Researcher: Which surface does this minibinder cover? Its target is a bacterial hemerythrin-like domain-containing protein.

Target sequence: MNTATGVLRQEHDAILRMLEVAEAVARQLDRGENVPADTLAGLLEFFRLFADRCHHGKEEDLLFPLLEKKGLPRAGGPIGVMLGEHEDGRALVGQMAAAAEDYGKSDSTARRRWAEAARGYADLLRQHIHKENNVLFMVAESLLTDAEQAELARAFERVEEEKLGPGTHERLHALMDRLAAQVLSS

Starting binder: MMSDIELFNRRLGELLSGESYEDDEEYKELERLTVEVAKKIKNGEPPEELKKFEEKLKRYKERLKQ

Computed backbone of the complex, before any changes:
């Protein structure tokens, strides 16, 4: 049976794979290599839809409120910390987006700005994911019953449909595979 | 006075607000202790590990200031 925290852990693997891609692109930009604009656009799409709208959305709308009911308060506790890191990540994705737009306009600073934002985002999310996997989700698994896990997992499926819409989940997985093949196999 | 769960939640927030250090043995012990405390709270048992967690967290944070 797929638990809700198990679903989120699997999604973390996908995100970590794309962070590796983003870091490789940052190195390519540092070396002055030509990175296709479509590669930057694809990474932005993945981070905004898969990582933020869907994954963090499920945490923010479903998991975290349930943990609050179990006694993990938002203010002054672990939930508030994780929410703050989600906002920091959104800001870094915004910086990547702005740099990608300028890169398409041949702005001489865009390469450096994209690479710096991408490395910052990768560093933030690697630590965030580690803390979720090894601290917060372990606590959640200790607090939630099997029935609560199953109910939450069913709710995740509904949220995915609502936030992403038809066909988007499959398209994002195809995008992920394409980006990894294009960037990591070179 | 704070209950055990309120105190645990505050200290857990303090741990999560910092960077993770996967190769640091004191950090890894803090991770282990959070799980043990959470299990005790879930089972309605006194979380005796909470005092040890607080002491180790304090020393860990002091070490990082250097």
């Amino acid at each position: 049976m797929n638990t809700a925290t198990g679903v989120l852990r699997q999604e973390h693997d996908a995100i970590l794979r794309m962070l590796e891609v983003a870091e490789a692109v940052a190195r390519q930009l540092d070396r002055g290599e030509n990175v296709p604009a479509d590669t930057l656009a694809g990474l932005l799409e993945f981070f905004r839809l898969f990582a933020d709208r869907c994954h963090h959305g499920k945490e923010e709308d479903l998991l975290f409120p349930l943990l609050e009911k179990k006694g993990l308060p938002r203010a002054g506790g672990p939930i508030g910390v994780m929410l703050g890191e989600h906002e920091d990540g959104r800001a870094l994705v915004g910086q990547m987006a702005a740099a990608a737009e300028d890169y398409g306009k041949s702005d001489s600073t865009a390469r450096r700005r994209w690479a710096e934002a991408a490395r910052g985002y990768a560093d933030l999310l690697r630590q965030h994911i580690h803390k979720e996997n090894n601290v917060l989700f372990m606590v959640a698994e200790s607090l939630l019953t099997d029935a609560e896990q199953a109910e939450l997992a069913r709710a995740f499926e509904r949220v995915e449909e609502e936030k992403l819409g038809p066909g988007t989940h499959e398209r994002l997985h195809a995008l992920m595979d394409r980006l990894a093949a294009q960037v990591l196999s070179s | 006075m704070m209950s055990d769960i309120e105190l645990f939640n505050r200290r857990l927030g303090e741990l999560l607000s910092g960077e993770s250090y996967e190769d640091d043995e004191e950090y890894k012990e803090l991770e282990r202790l959070t799980v043990e405390v959470a299990k005790k709270i879930k089972n309605g048992e006194p979380p005796e590990e909470l005092k040890k967690f607080e002491e180790k967290l304090k020393r860990y944070k002091e070490r990082l200031k250097q």

Modeller: It covers a largely hydrophobic patch with a polar rim. The binder's first helix lies along the target from Gly71 to Met82, the following loop meets target Gln127, His130 and Lys131, and the second helix covers target Val135, Met138 and Val139. All structures and binding outcomes here come from computation, not measurement.

Researcher: Would the first step, G13L+E31D, hurt the binder's grip?

Modeller: Yes, predicted binding weakens. Binder Leu13 gains packing on target Gly77 and Val81, but the shorter Asp31 trades a hydrogen bond to target His130 and contact with Val135 for contact with Asn134. Either mutation could be responsible.

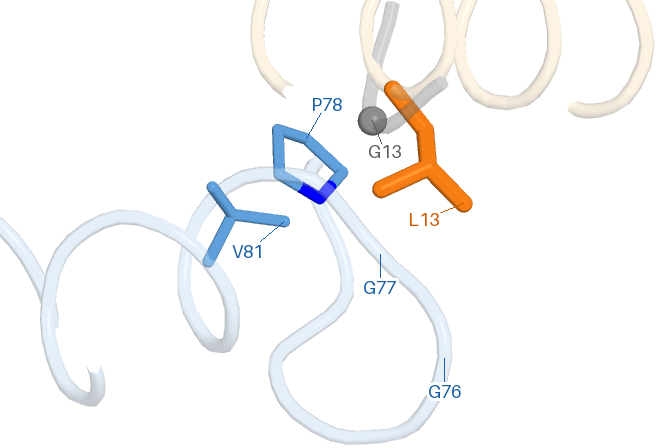
G13L beside target Gly77, Pro78 and Val81, with the old side chain gray, the new one orange and target residues blue. Each close-up shows one of several predicted models, with close polar atoms joined by dashes; only those that persist from model to model count as bonds in the text.

Researcher: Does L16R+G18Y weaken or strengthen the grip?

Modeller: It weakens the predicted grip greatly, leaving no reliable bound arrangement. Binder Leu16 ordinarily nestles against target Pro78, Met82, Lys131 and Val135, a mostly greasy site that may reject arginine's charge. The loop mutation could also contribute.

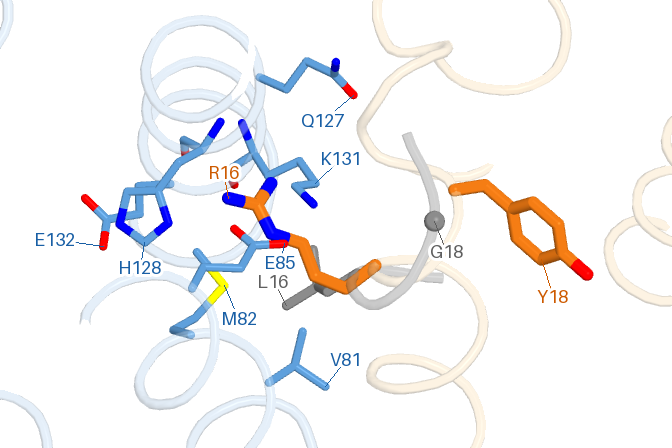
L16R+G18Y laid onto the earlier pose, near target Met82, Glu85, Gln127 and Lys131.

Researcher: Judge Y27F+K42I: does binding drop?

Modeller: Yes, computed binding drops sharply, and the binder's placement becomes uncertain. Isoleucine cannot reproduce binder Lys42's hydrogen bond to the backbone of target Ser142. Binder Tyr27 only grazes the target, but losing its hydroxyl may matter too.

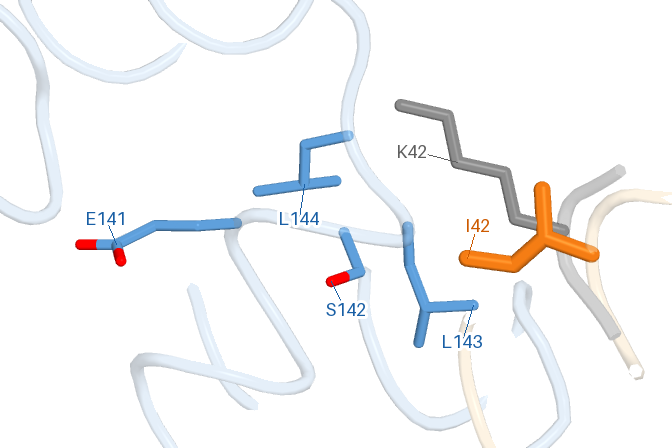
K42I near target Ser142 and Leu143.

Researcher: Is binding preserved in L16I+T34F?

Modeller: No, it is predicted to fall steeply, with no dependable pose. Binder Thr34 rests on target Val135, where phenylalanine might crowd the interface, though this pair cannot separate that from the reshaping at position 16.

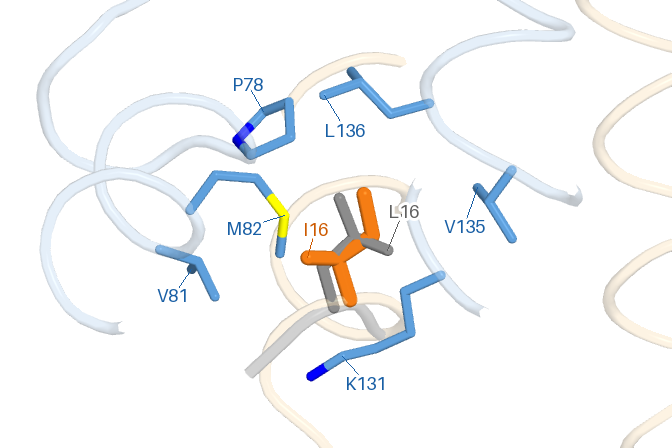
L16I among target Pro78, Met82, Lys131 and Val135.

Researcher: Would S17H hurt the grip?

Modeller: No, predicted binding holds steady. Binder Ser17, ending the first helix, leans on target Val81, whereas histidine only brushes it, so that contact seems dispensable. The starting design remains the running best.

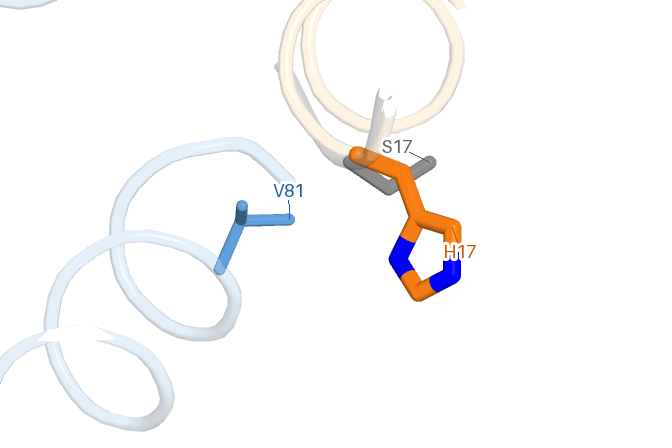
S17H beside target Val81.

Researcher: Does E31D+V35I weaken or strengthen binding?

Modeller: It weakens modelled binding severely, and no convincing complex emerges. In the binder's second helix, Glu31 hydrogen-bonds to target His130 and Val35 touches target Met138. Both variants carrying Asp31 fare poorly, suggesting glutamate's reach matters, but neither isolates it.

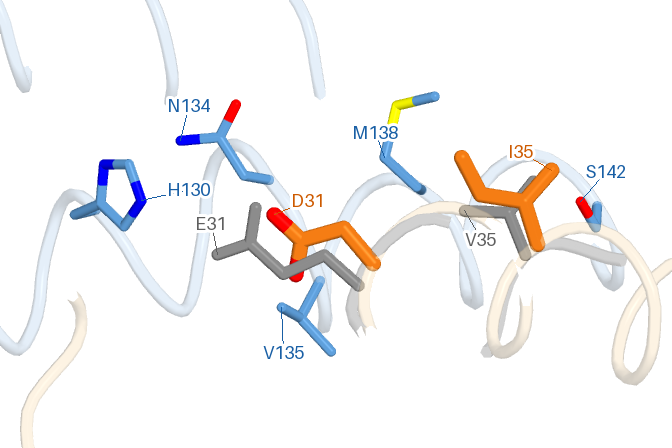
E31D+V35I facing target His130, Asn134, Val135 and Met138.

Researcher: Does binding drop with I5T?

Modeller: No, it is expected to hold. Binder Ile5 skims target Lys70 and Gly71, and the smaller, polar threonine makes no lasting contact. There is apparently little to lose.

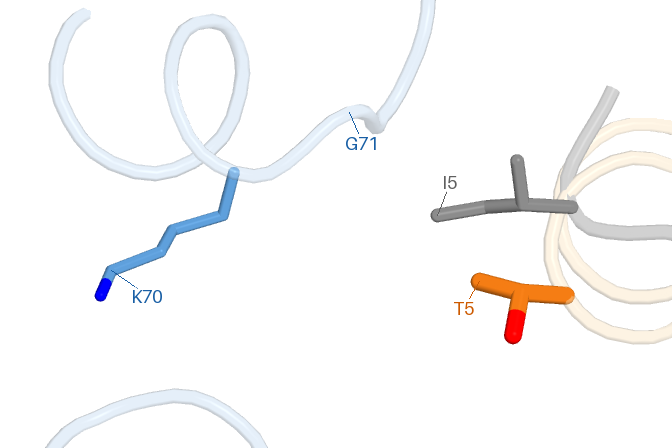
I5T near target Lys70 and Gly71.

Researcher: Is binding preserved with G18Y alone?

Modeller: Yes, essentially preserved in the prediction. This binder loop residue hydrogen-bonds to target Lys131 through its backbone, which tyrosine also does. That points to Arg16 as the likelier problem in L16R+G18Y.

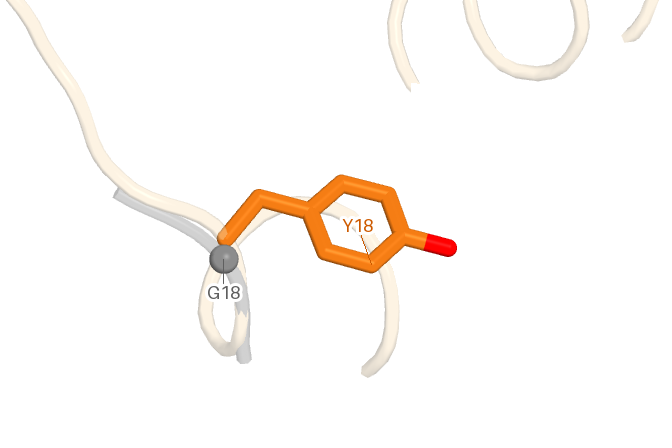
G18Y, with no target residue close enough to draw.

Researcher: Would L12I+L16H hurt the grip?

Modeller: Yes, predicted binding is far weaker, without a trustworthy pose. Both binder leucines normally press on target Pro78. Polar histidine may suit that surface badly, and isoleucine's branching may disturb the helix, but their effects are entangled.

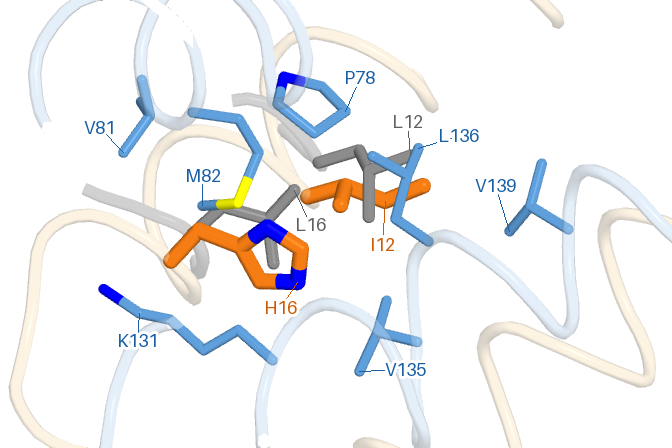
L12I+L16H near target Pro78, Met82, Val135 and Val139.

Researcher: Does L16I alone weaken or strengthen the grip?

Modeller: Neither, the computed grip is essentially unchanged. Binder Ile16 keeps leucine's contacts and adds target Val81, so another hydrophobic side chain fits. The loss with L16I+T34F therefore probably involves Phe34.

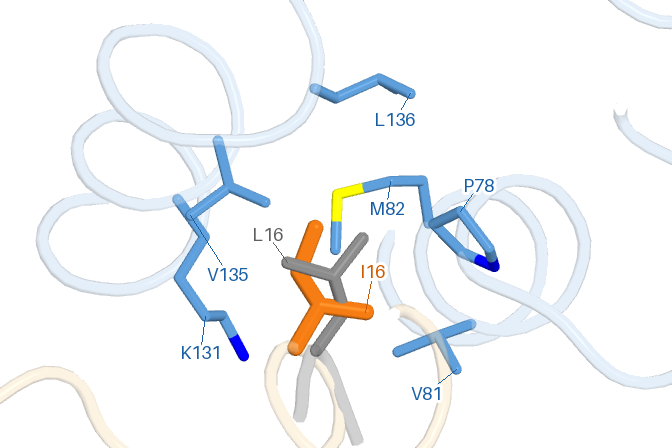
L16I against target Pro78, Val81, Met82 and Val135.

Researcher: Judge A38L: does binding drop?

Modeller: No, modelled binding holds steady. Binder Ala38 touches target Val139, and leucine also reaches Met138 and Ser142. Binder Glu31 and Thr34 lose contact with target Val135, however, perhaps cancelling the gain. No mutation has been carried forward so far.

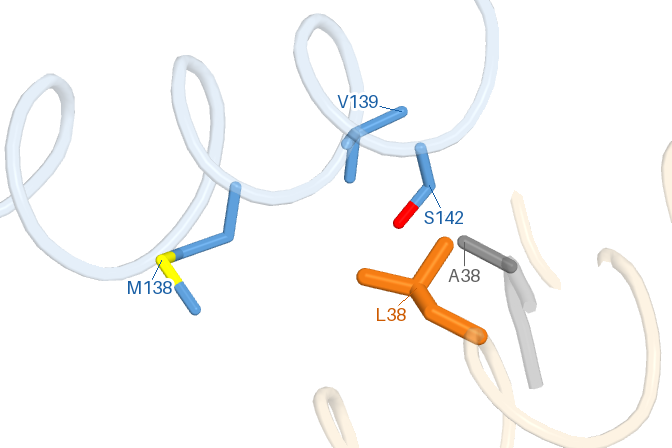
A38L beside target Met138, Val139 and Ser142.

Researcher: Is binding preserved in L16F?

Modeller: Preserved and improved, by prediction. Binder Phe16 retains leucine's contacts, including the backbone hydrogen bond to target Lys131, and adds target Val81 and Leu136. The larger nonpolar ring plausibly fills the site better than leucine or isoleucine. Binder Asn9 also gains a hydrogen bond to the backbone of target Pro73. This becomes the running best.

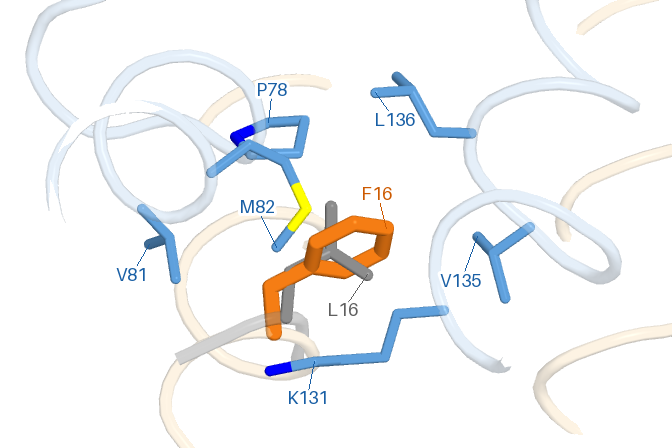
L16F among target Pro78, Val81, Met82, Lys131, Val135 and Leu136.

Researcher: Would adding N9L hurt the grip?

Modeller: Yes, it is predicted to weaken binding, so Asn9 stays. Binder Leu9 lies against target Gly71 and Leu72 but cannot hydrogen-bond to Pro73. The backbone of this target loop seems to prefer a polar partner.

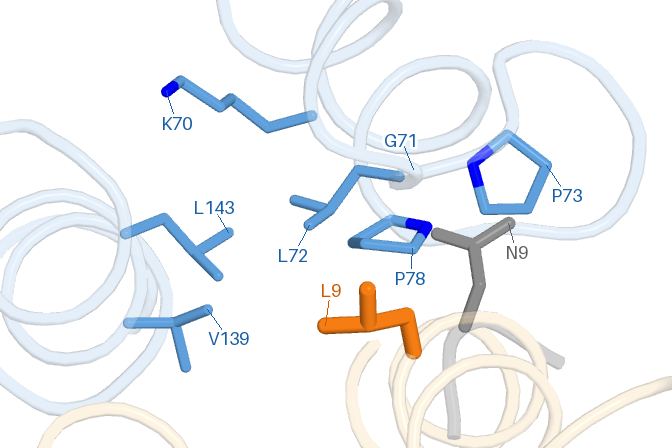
N9L beside target Gly71, Leu72 and Pro73.

Researcher: Does E19D weaken or strengthen the grip?

Modeller: It strengthens the predicted grip and joins L16F in the running best. In the binder's loop, aspartate keeps the negative charge on a shorter side chain and touches target Gln127, just as glutamate does. The contacts do not explain the gain.

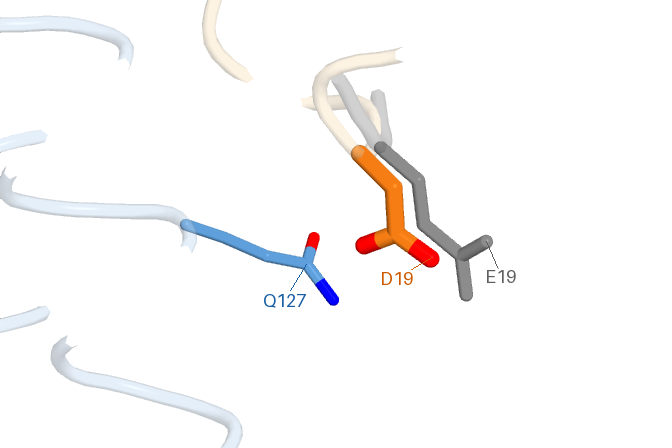
E19D beside target Gln127.

Researcher: Judge the step S20P+L64K: does binding drop?

Modeller: No, computed binding climbs, and both mutations are kept. Binder Ser20 touches only target His130, while proline also meets Gln127 and Lys131 and may stiffen the loop. Binder position 64, in the third helix, has no persistent target contact before or after. Proline is the more obvious candidate, but neither mutation is tested alone.

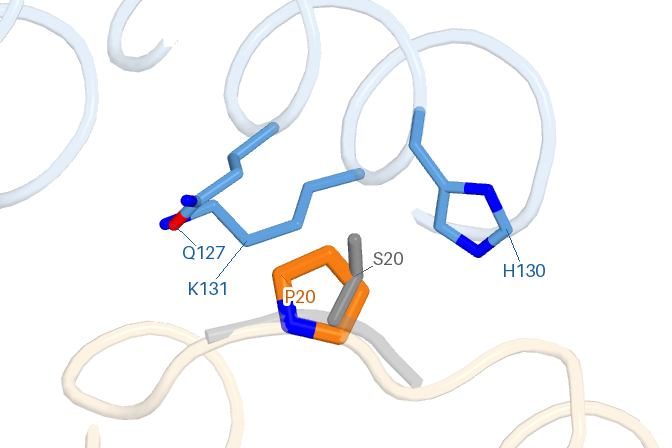
S20P against target Gln127, His130 and Lys131.

Researcher: Is binding preserved when A38D is added?

Modeller: No, it is greatly reduced in the prediction, so Ala38 stays. Binder Asp38 gains a hydrogen bond to target Ser142 and contact with Met138, but both it and binder Phe8 lose target Val139. Since leucine is tolerated here in the starting design, charge on a hydrophobic surface is a likelier cause than size.

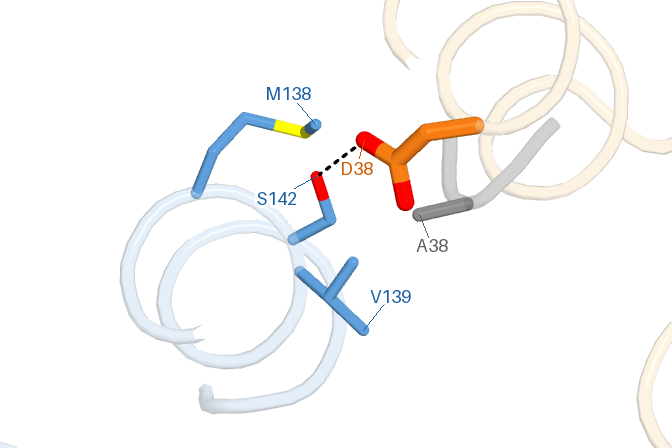
A38D near target Met138, Val139 and Ser142.

Researcher: Which design is best overall?

Modeller: The one carrying L16F+E19D+S20P+L64K. It is predicted to bind far better than the start, with a confidently modelled interface.

Final sequence: MMSDIELFNRRLGELFSGDPYEDDEEYKELERLTVEVAKKIKNGEPPEELKKFEEKLKRYKERKKQ

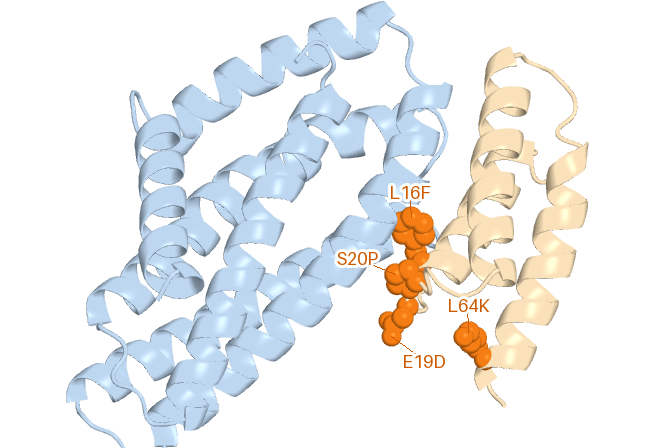
The final complex, with the target pale blue, the binder pale orange and side chains that differ from the start as orange spheres.

Researcher: What does this target want from a binder?

Modeller: The predictions favor a hydrophobic center with polar anchors around it. Binder position 16 does best with phenylalanine, reaching from target Pro78 and Met82 to Val135 and Leu136. Binder Phe8, Leu12, Thr34, Val35 and Ala38 extend the packing.

At the rim, they favor a hydrogen-bonding side chain such as asparagine at binder position 9, and Asp19 and Pro20 in the loop, the latter seen only alongside Lys64. Binder Glu31, reaching target His130, and Lys42, against target Ser142 and Leu143, look worth keeping, though that evidence comes from paired mutations.

They disfavor leucine at binder position 9 and aspartate at 38 and, less certainly, charged or polar residues at 16 and a bulky ring at 34.